Biochemist: What is the target, and where does the binder sit on it?

Structural biologist: It is an MD-2-related lipid-recognition domain-containing protein from hard ticks, the Ixodidae. The site is a largely hydrophobic stretch of strands and loops. Every structure and outcome here is computed rather than measured, with effects judged by comparing predicted interfaces.

Biochemist: The target sequence is: MLRAALFILAIGSALGQIRDAVYDDCGSTAEIISVQVEPCDSDPCVMKRGTKAKIHFEMVSDQDSETAVLEATTKLFGITVPVPGIEPDMCKEVVKCPIKKGQNYKGILVAPIPTIAPAGESSLTLKVKGDKGTSVCATSKLILE

The starting minibinder, 63 residues long, is: MWYELLVGKYGKEEADRILEKHKDEITEYVDENFVYKDEEEFYMSQFPIFNYIVELVRKDAAQ

The two are predicted to dock like this:
């Protein structure tokens, strides 16, 4: 029973395989229930430049907030820089605002992988900020190809 | 790109030393000045970042 279902799910995801993210928590005050990355079939995830990654999340908010602002950064040669092309206002399409403390939120973040990013090992840090400060902080390693 | 420009100007060992010495200043400059809607803005930001780092080095030499 379980053997057949697991193999079908793993094989059936052609280019869009999804995987639980491996990340370090860098100061979250919200409860993170799950984070999954697609496409990803390894740890660290290998991402092709010029494509888009989808980050599926489920969390419980720790604050009442009119805003939900996403900060996405990477480290280039020891310097923290913003990642291009990620919409910072999560209220537009990702979550329904205002945010209610204690409420469960599910959504999908779309992260373009820049064509001009250096190949090889890289990192992504995501912070979500509300009216009362940073609610989520997660850092993950990835490999760009 | 700004890294390759620094390596071309100072050599790799010195470029790495400059970046480590000024890491916080450079990070703060980038954080205060750049948010990128797309890759073109990211690419164009490489030039002012390089110039800012060169200016930090010039200030060090003047002290």
């Amino acid at each position: 029973m379980l053997r057949a279902a697991l193999f079908i799910l793993a094989i059936g995801s052609a280019l869009g395989q999804i995987r639980d993210a491996v990340y370090d928590d860098c100061g979250s005050t919200a409860e993170i229930i799950s984070v999954q990355v697609e496409p990803c079939d390894s740890d660290p995830c290998v991402m092709k430049r010029g494509t888009k990654a989808k980050i599926h999340f489920e969390m419980v908010s720790d604050q009442d907030s009119e805003t939900a602002v996403l900060e996405a950064t990477t480290k280039l040669f020891g310097i923290t820089v913003p990642v291009p092309g990620i919409e910072p206002d999560m209220c537009k399409e990702v979550v329904k605002c205002p945010i209610k403390k204690g409420q469960n939120y599910k959504g999908i973040l779309v992260a373009p992988i820049p064509t001009i990013a250096p190949a090889g090992e890289s990192s992504l840090t995501l912070k979500v900020k509300g009216d009362k400060g940073t609610s989520v902080c997660a850092t993950s390693k990835l490999i760009l190809e | 790109m700004w890294y390759e420009l620094l390596v071309g100007k100072y050599g790799k060992e010195e470029a790495d030393r400059i970046l480590e010495k000024h890491k916080d200043e450079i990070t703060e400059y980038v954080d205060e000045n750049f948010v990128y809607k797309d890759e073109e803005e990211f690419y164009m930001s490489q030039f002012p970042i390089f110039n800012y780092i060169v200016e930090l080095v010039r200030k060090d030499a003047a002290q």

How do they meet?

Structural biologist: Binder helices 1 and 2 lie against target L76 to V81, a binder loop runs along target P82 to G85, and helix 3 reaches target P114 to I116. Each variant makes replacements in the baseline, the best binder so far, and is compared with it.

Biochemist: Binder V30, in helix 2, rests against target V81. Is the V30A variant predicted to be a better binder?

Structural biologist: No, a far poorer one, with no reliable placement on the target. Alanine lacks two of valine's methyl groups, which probably leaves a gap beside target V81.

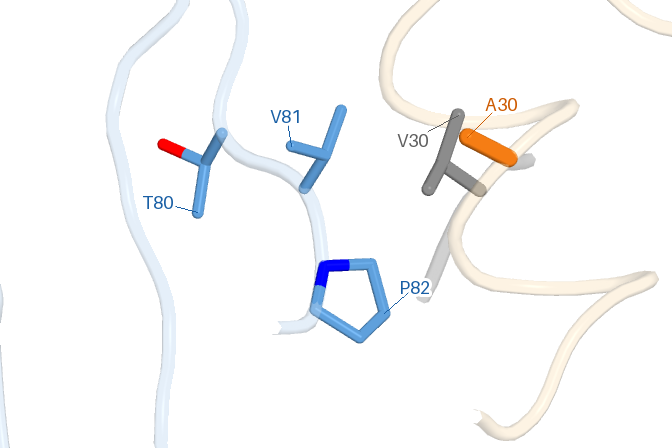
V30A with target T80, V81 and P82; in close-ups the old side chain is gray, the new one orange and target residues blue. Only one of the repeated predictions is pictured each time, with dashes for its possible hydrogen bonds; only those that persist from model to model count as bonds in the text.

Biochemist: Binder T27, in helix 2, grazes target I79 and T80. Binder Y36, in the loop, lies against target P82 and P84 and shares a backbone hydrogen bond with G85. Does T27D+Y36F bind more tightly?

Structural biologist: No, predicted binding is weaker, and the pose is uncertain. The added charge and the lost tyrosine hydroxyl arrive together, so neither can be singled out.

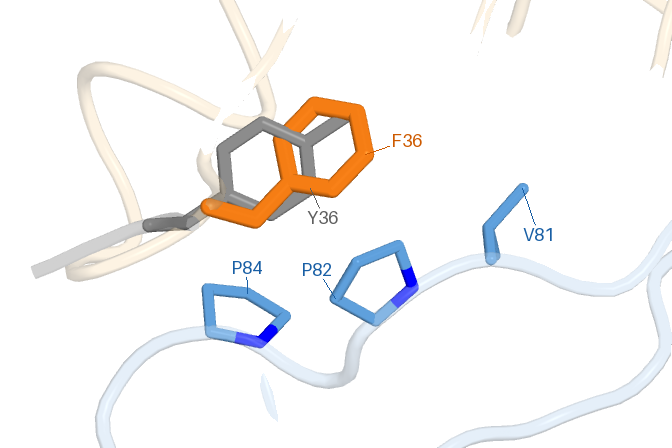
Y36F with target V81, P82 and P84.

Biochemist: Binder K23, in helix 2, contacts target G78 and I79, a turn away from T27. K23E+T27D: good idea or bad idea?

Structural biologist: Bad idea; predicted binding drops, and no dependable complex emerges. Two new carboxylates a turn apart might repel each other or sit poorly beside hydrophobic target I79.

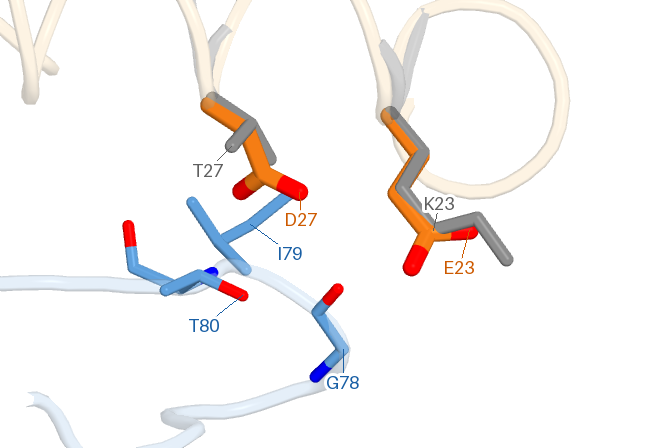
K23E+T27D laid onto the earlier design's pose, with target G78, I79 and T80.

Biochemist: Binder E39, in helix 3, contacts target P114 and T115, hydrogen bonding to T115 and to the backbone of T115 and I116. What happens to affinity with E39M?

Structural biologist: Predicted affinity falls, and the binder's position becomes unclear. Methionine has similar reach but no carboxylate, so it presumably gives up those hydrogen bonds.

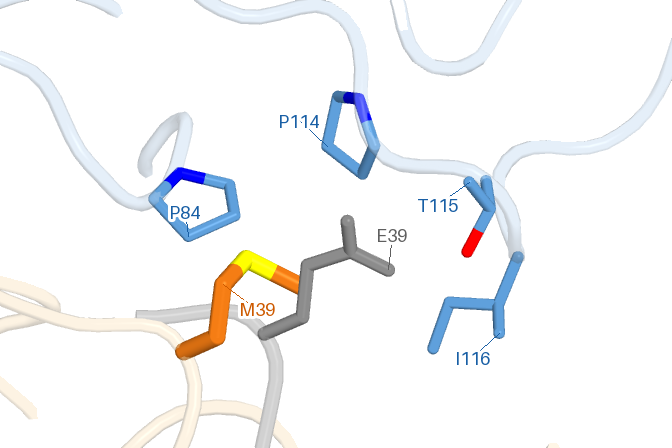
E39M with target P84, P114, T115 and I116.

Biochemist: Does K23Y, replacing the lysine beside target G78 and I79, tighten or loosen the modelled complex?

Structural biologist: It loosens it, leaving no trustworthy contacts to inspect. Lysine's long, flexible chain may fit this edge better than a rigid ring, or its charge may help, since K23E also removes that.

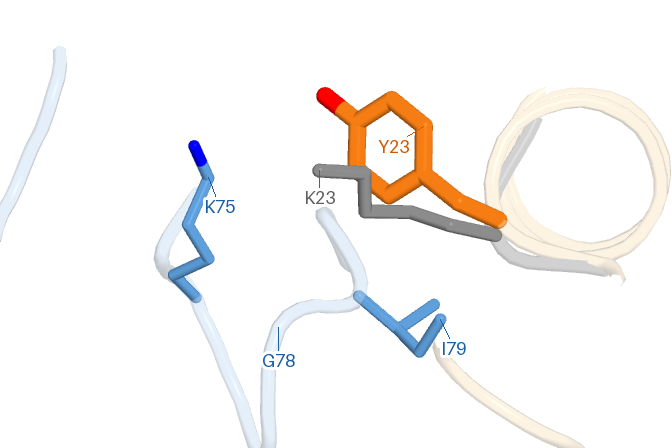
K23Y laid onto the earlier design's pose, with target K75, G78 and I79.

Biochemist: Binder Y36 covers target P82 and P84, while its neighbour K37 only brushes target G85. Can Y36M+K37T out-bind the baseline?

Structural biologist: No, it is predicted to fall short, without a settled pose. Aromatic rings stack well against prolines, so losing the ring is a plausible cause, though K37T may contribute.

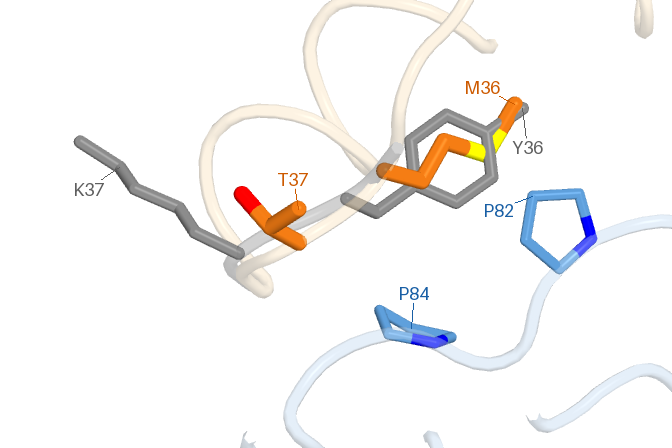
Y36M+K37T with target P82 and P84.

Biochemist: Binder W2, in helix 1, touches target L76, F77 and I79, and Y36 sits on the two prolines. Is W2F+Y36F a better binder?

Structural biologist: Yes, it is predicted to be better, and it becomes the baseline. F2 contacts only target I79, while F36 keeps both prolines and the backbone bond to G85. The smaller ring at position 2 may fit more easily, but the contacts don't explain the gain, and neither replacement is isolated.

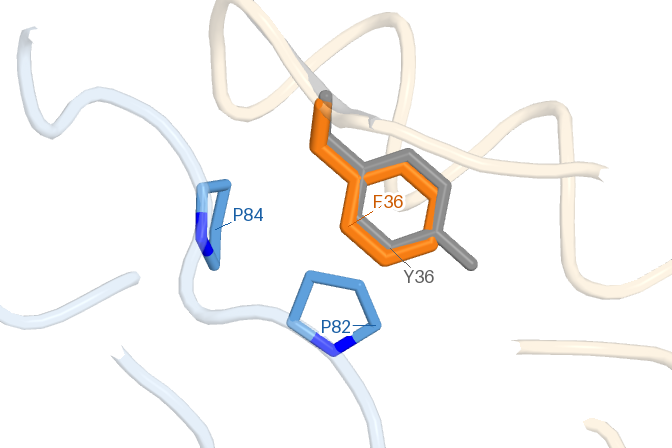
Y36F with target P82 and P84.

Biochemist: Binder D38, in the loop, skims target P84 and G85. Does D38N bind more tightly?

Structural biologist: No, predicted binding is essentially unchanged, so the baseline keeps D38. Asparagine is similar in size and makes the same glancing contacts, suggesting that the charge matters little here.

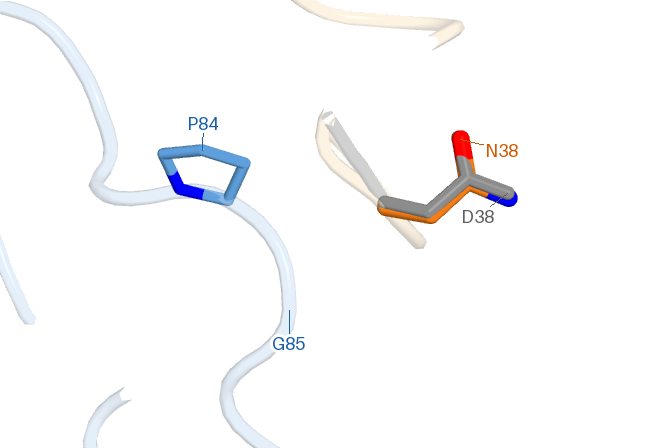
D38N with target P84 and G85.

Biochemist: Binder I26, in helix 2, leans on target I79, and E39 hydrogen bonds to target T115 and I116. Is I26F+E39D a good idea or a bad one?

Structural biologist: A bad one; computed binding drops sharply, with no convincing pose. Phenylalanine could crowd target I79, the shorter aspartate could miss its hydrogen bond partners, or both.

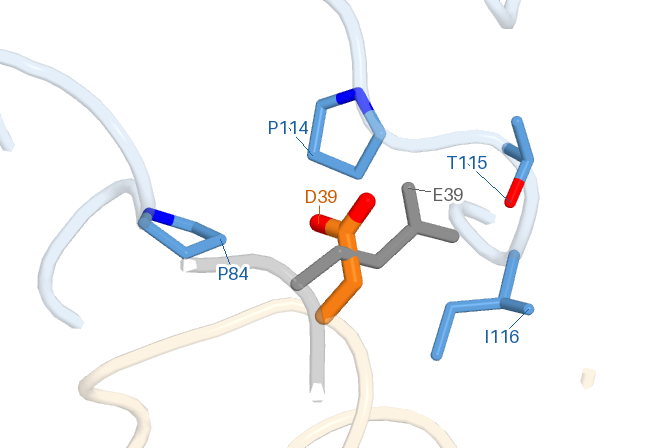
E39D with target P84, P114, T115 and I116.

Biochemist: Binder F2 contacts target I79, and binder L19, in helix 2, just reaches target F77. What does F2W+L19F do to affinity?

Structural biologist: Predicted affinity falls steeply, and the placement is unreliable. Both side chains grow near the same target patch, so crowding is possible, although their shares are unknown.

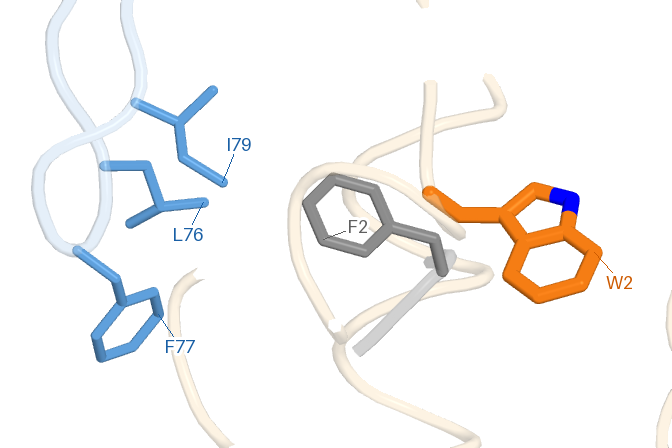
F2W with target L76, F77 and I79.

Biochemist: Binder V30 meets target V81, and F36 covers target P82 and P84. Does V30M+F36L tighten or loosen the complex?

Structural biologist: It greatly loosens the modelled complex, leaving its geometry in doubt. Together with V30A, this hints that position 30 suits valine's size, but losing the ring at 36 could also account for it.

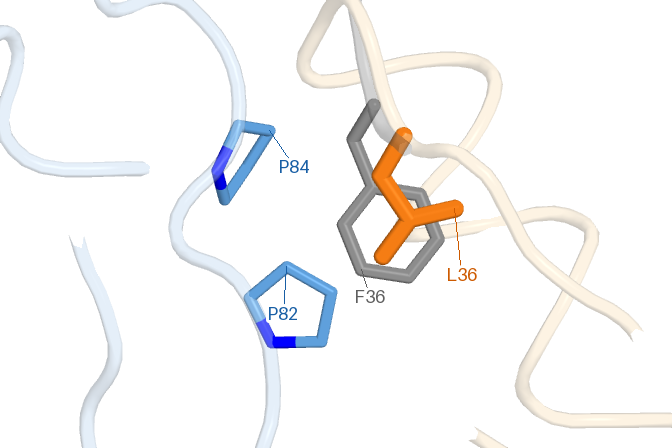
F36L with target P82 and P84.

Biochemist: Can D38L, replacing the aspartate at the edge of target P84 and G85, out-bind the baseline?

Structural biologist: No, it falls far short in the prediction and finds no clear pose. Since asparagine is tolerated, lost charge is an unlikely cause. The binder loop may need a small polar side chain to hold its shape where helix 3 begins.

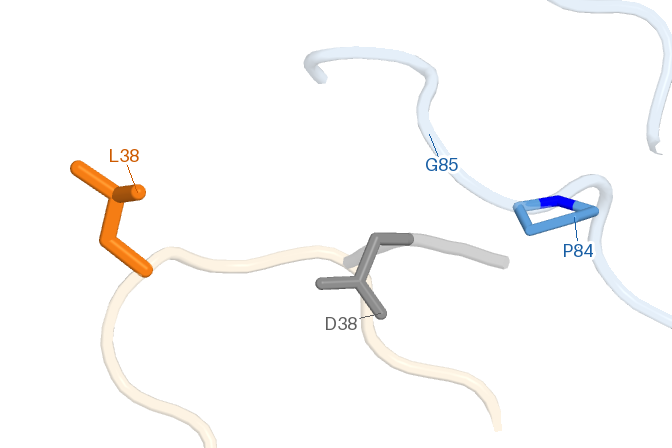
D38L laid onto the earlier design's pose, with target P84 and G85.

Biochemist: Binder T27 lightly touches target I79 and T80, as D38 does target P84 and G85. Is T27D+D38N a better binder?

Structural biologist: Yes, the prediction favors it, and both replacements enter the baseline. D27 hydrogen bonds to the backbone of target T80, while N38 stays peripheral. D38N alone is neutral, so T27D probably drives the gain, perhaps by accepting a bond from an exposed strand amide. Its earlier losses come with different partners and with W2 present, so context seems to matter.

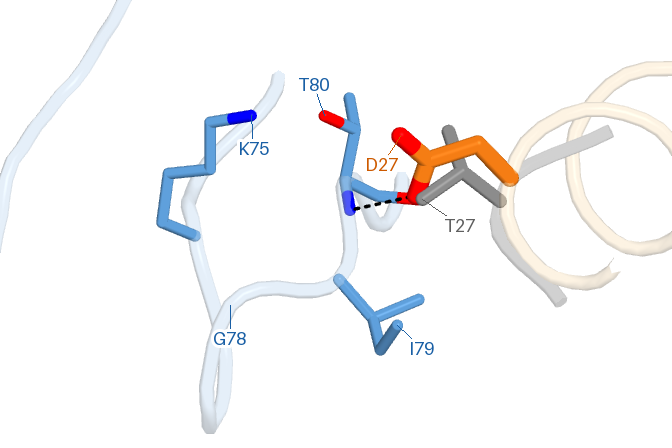
T27D with target K75, G78, I79 and T80.

Biochemist: Binder F36 now contacts target V81, P82 and P84, with the backbone bond to G85. Does F36Y bind more tightly?

Structural biologist: Yes, it is predicted to bind more tightly and becomes the baseline. Y36 keeps the prolines and the G85 bond but loses V81, and binder Y43 loses contact with target I116. The contacts don't explain the improvement. It does suggest that the earlier gain from W2F+Y36F owes more to W2F, though the background differs.

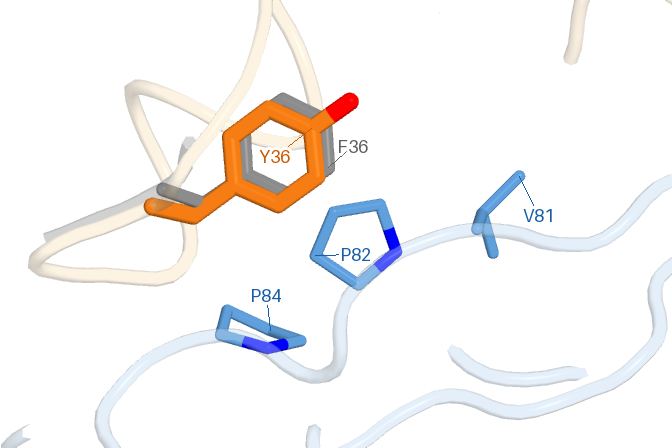
F36Y with target V81, P82 and P84.

Biochemist: In this baseline, binder L19 nestles against target I79. L19K: good idea or bad?

Structural biologist: Bad; expected binding drops a long way, and no credible arrangement appears. Lysine probably puts a charge into the hydrophobic cluster around target I79, where shedding water is costly.

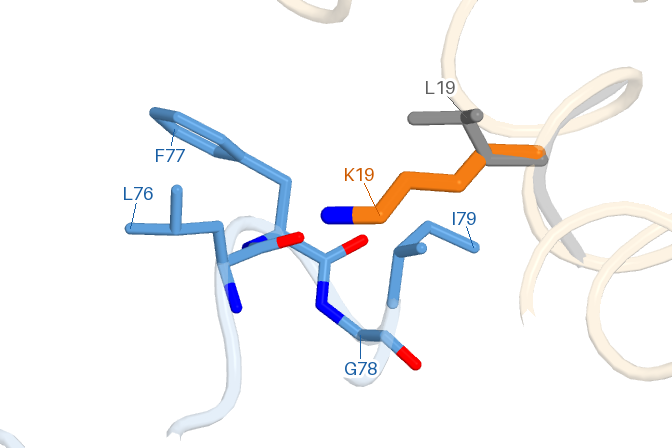
L19K laid onto the earlier design's pose, with target L76, F77, G78 and I79.

Biochemist: Binder Y36 lies over target P82 and P84, and K37 grazes target G85. What happens to affinity with Y36E+K37H?

Structural biologist: Computed affinity falls heavily, with the pose unresolved. Glutamate is likely a poor partner for nonpolar proline rings, although the histidine's effect can't be separated.

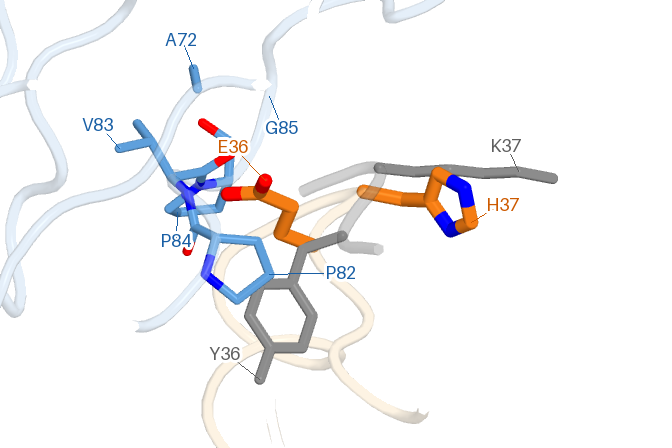
Y36E+K37H laid onto the earlier design's pose, with target A72, P82, V83, P84 and G85.

Biochemist: Binder N38 makes only marginal contact with target P84 and G85. Does N38W tighten or loosen the complex?

Structural biologist: It loosens the modelled complex greatly. Despite its bulk, W38 merely brushes target P84 and no longer reaches G85. As with leucine, a larger hydrophobic side chain may disturb the binder loop while adding little packing.

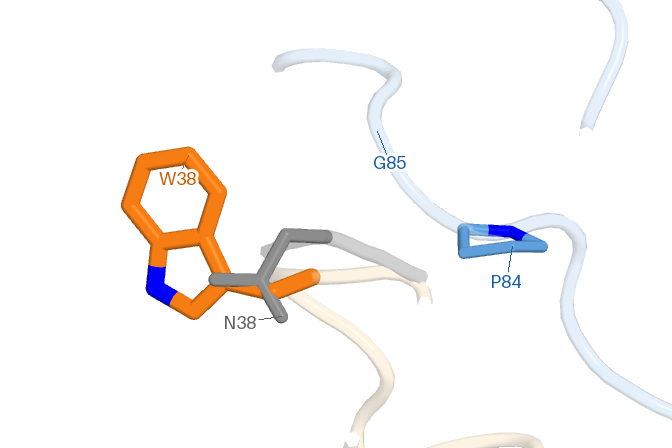
N38W with target P84 and G85.

Biochemist: Can Y36L, replacing the ring on target P82 and P84, out-bind the baseline?

Structural biologist: No, it is predicted to fall far short and cannot be placed with confidence. This replacement isolates position 36, and it suggests that hydrophobicity alone is insufficient: the prolines seem to prefer a flat aromatic face.

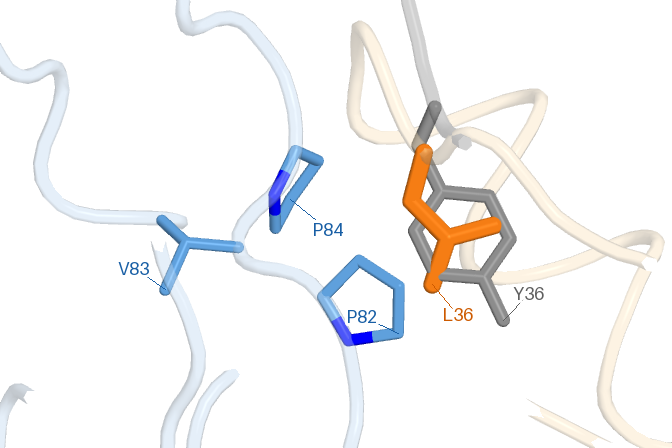
Y36L laid onto the earlier design's pose, with target P82, V83 and P84.

Biochemist: Which design is best overall?

Structural biologist: The one carrying W2F+T27D+D38N, with tyrosine restored at 36. Its predicted binding is far better than the start's, and its interface is modelled with confidence. Its sequence is: MFYELLVGKYGKEEADRILEKHKDEIDEYVDENFVYKNEEEFYMSQFPIFNYIVELVRKDAAQ

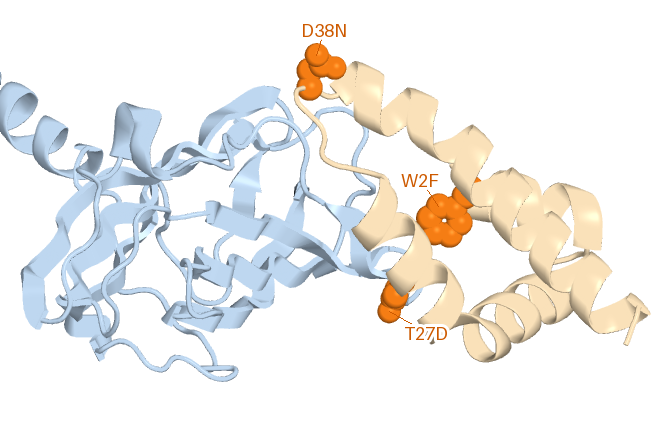
The whole final complex, with the target pale blue, the binder pale orange and side chains that differ from the start as orange spheres.

Biochemist: So what does this target want from a binder?

Structural biologist: The predictions favor closely fitted hydrophobic side chains along its strands. Binder F2, L19 and I26 surround target I79, F2 also reaches target L76, and binder V30 meets target V81. Position 36 favors an aromatic ring over target P82 and P84, preferably tyrosine in the final setting, with its backbone bonded to target G85. Binder Y3 contacts target F77, and binder F42 spans target L76, P84 and I116, though no variant tests either.

They also favor two carboxylates that reach the target's backbone: binder D27 at target T80, and binder E39 at target T115 and I116. Binder position 38 does best small and polar, as aspartate or asparagine. Binder D31 lies near the like-charged target E71, with untested consequences.

In the binder, the predictions argue against alanine at 30, lysine at 19, tyrosine at 23, methionine at 39, a nonaromatic residue at 36 and large hydrophobic residues at 38. Bigger side chains at 2, 19, 26 and 30, glutamate at 23 and a shorter acid at 39 also look unfavorable, but that evidence comes only from paired replacements.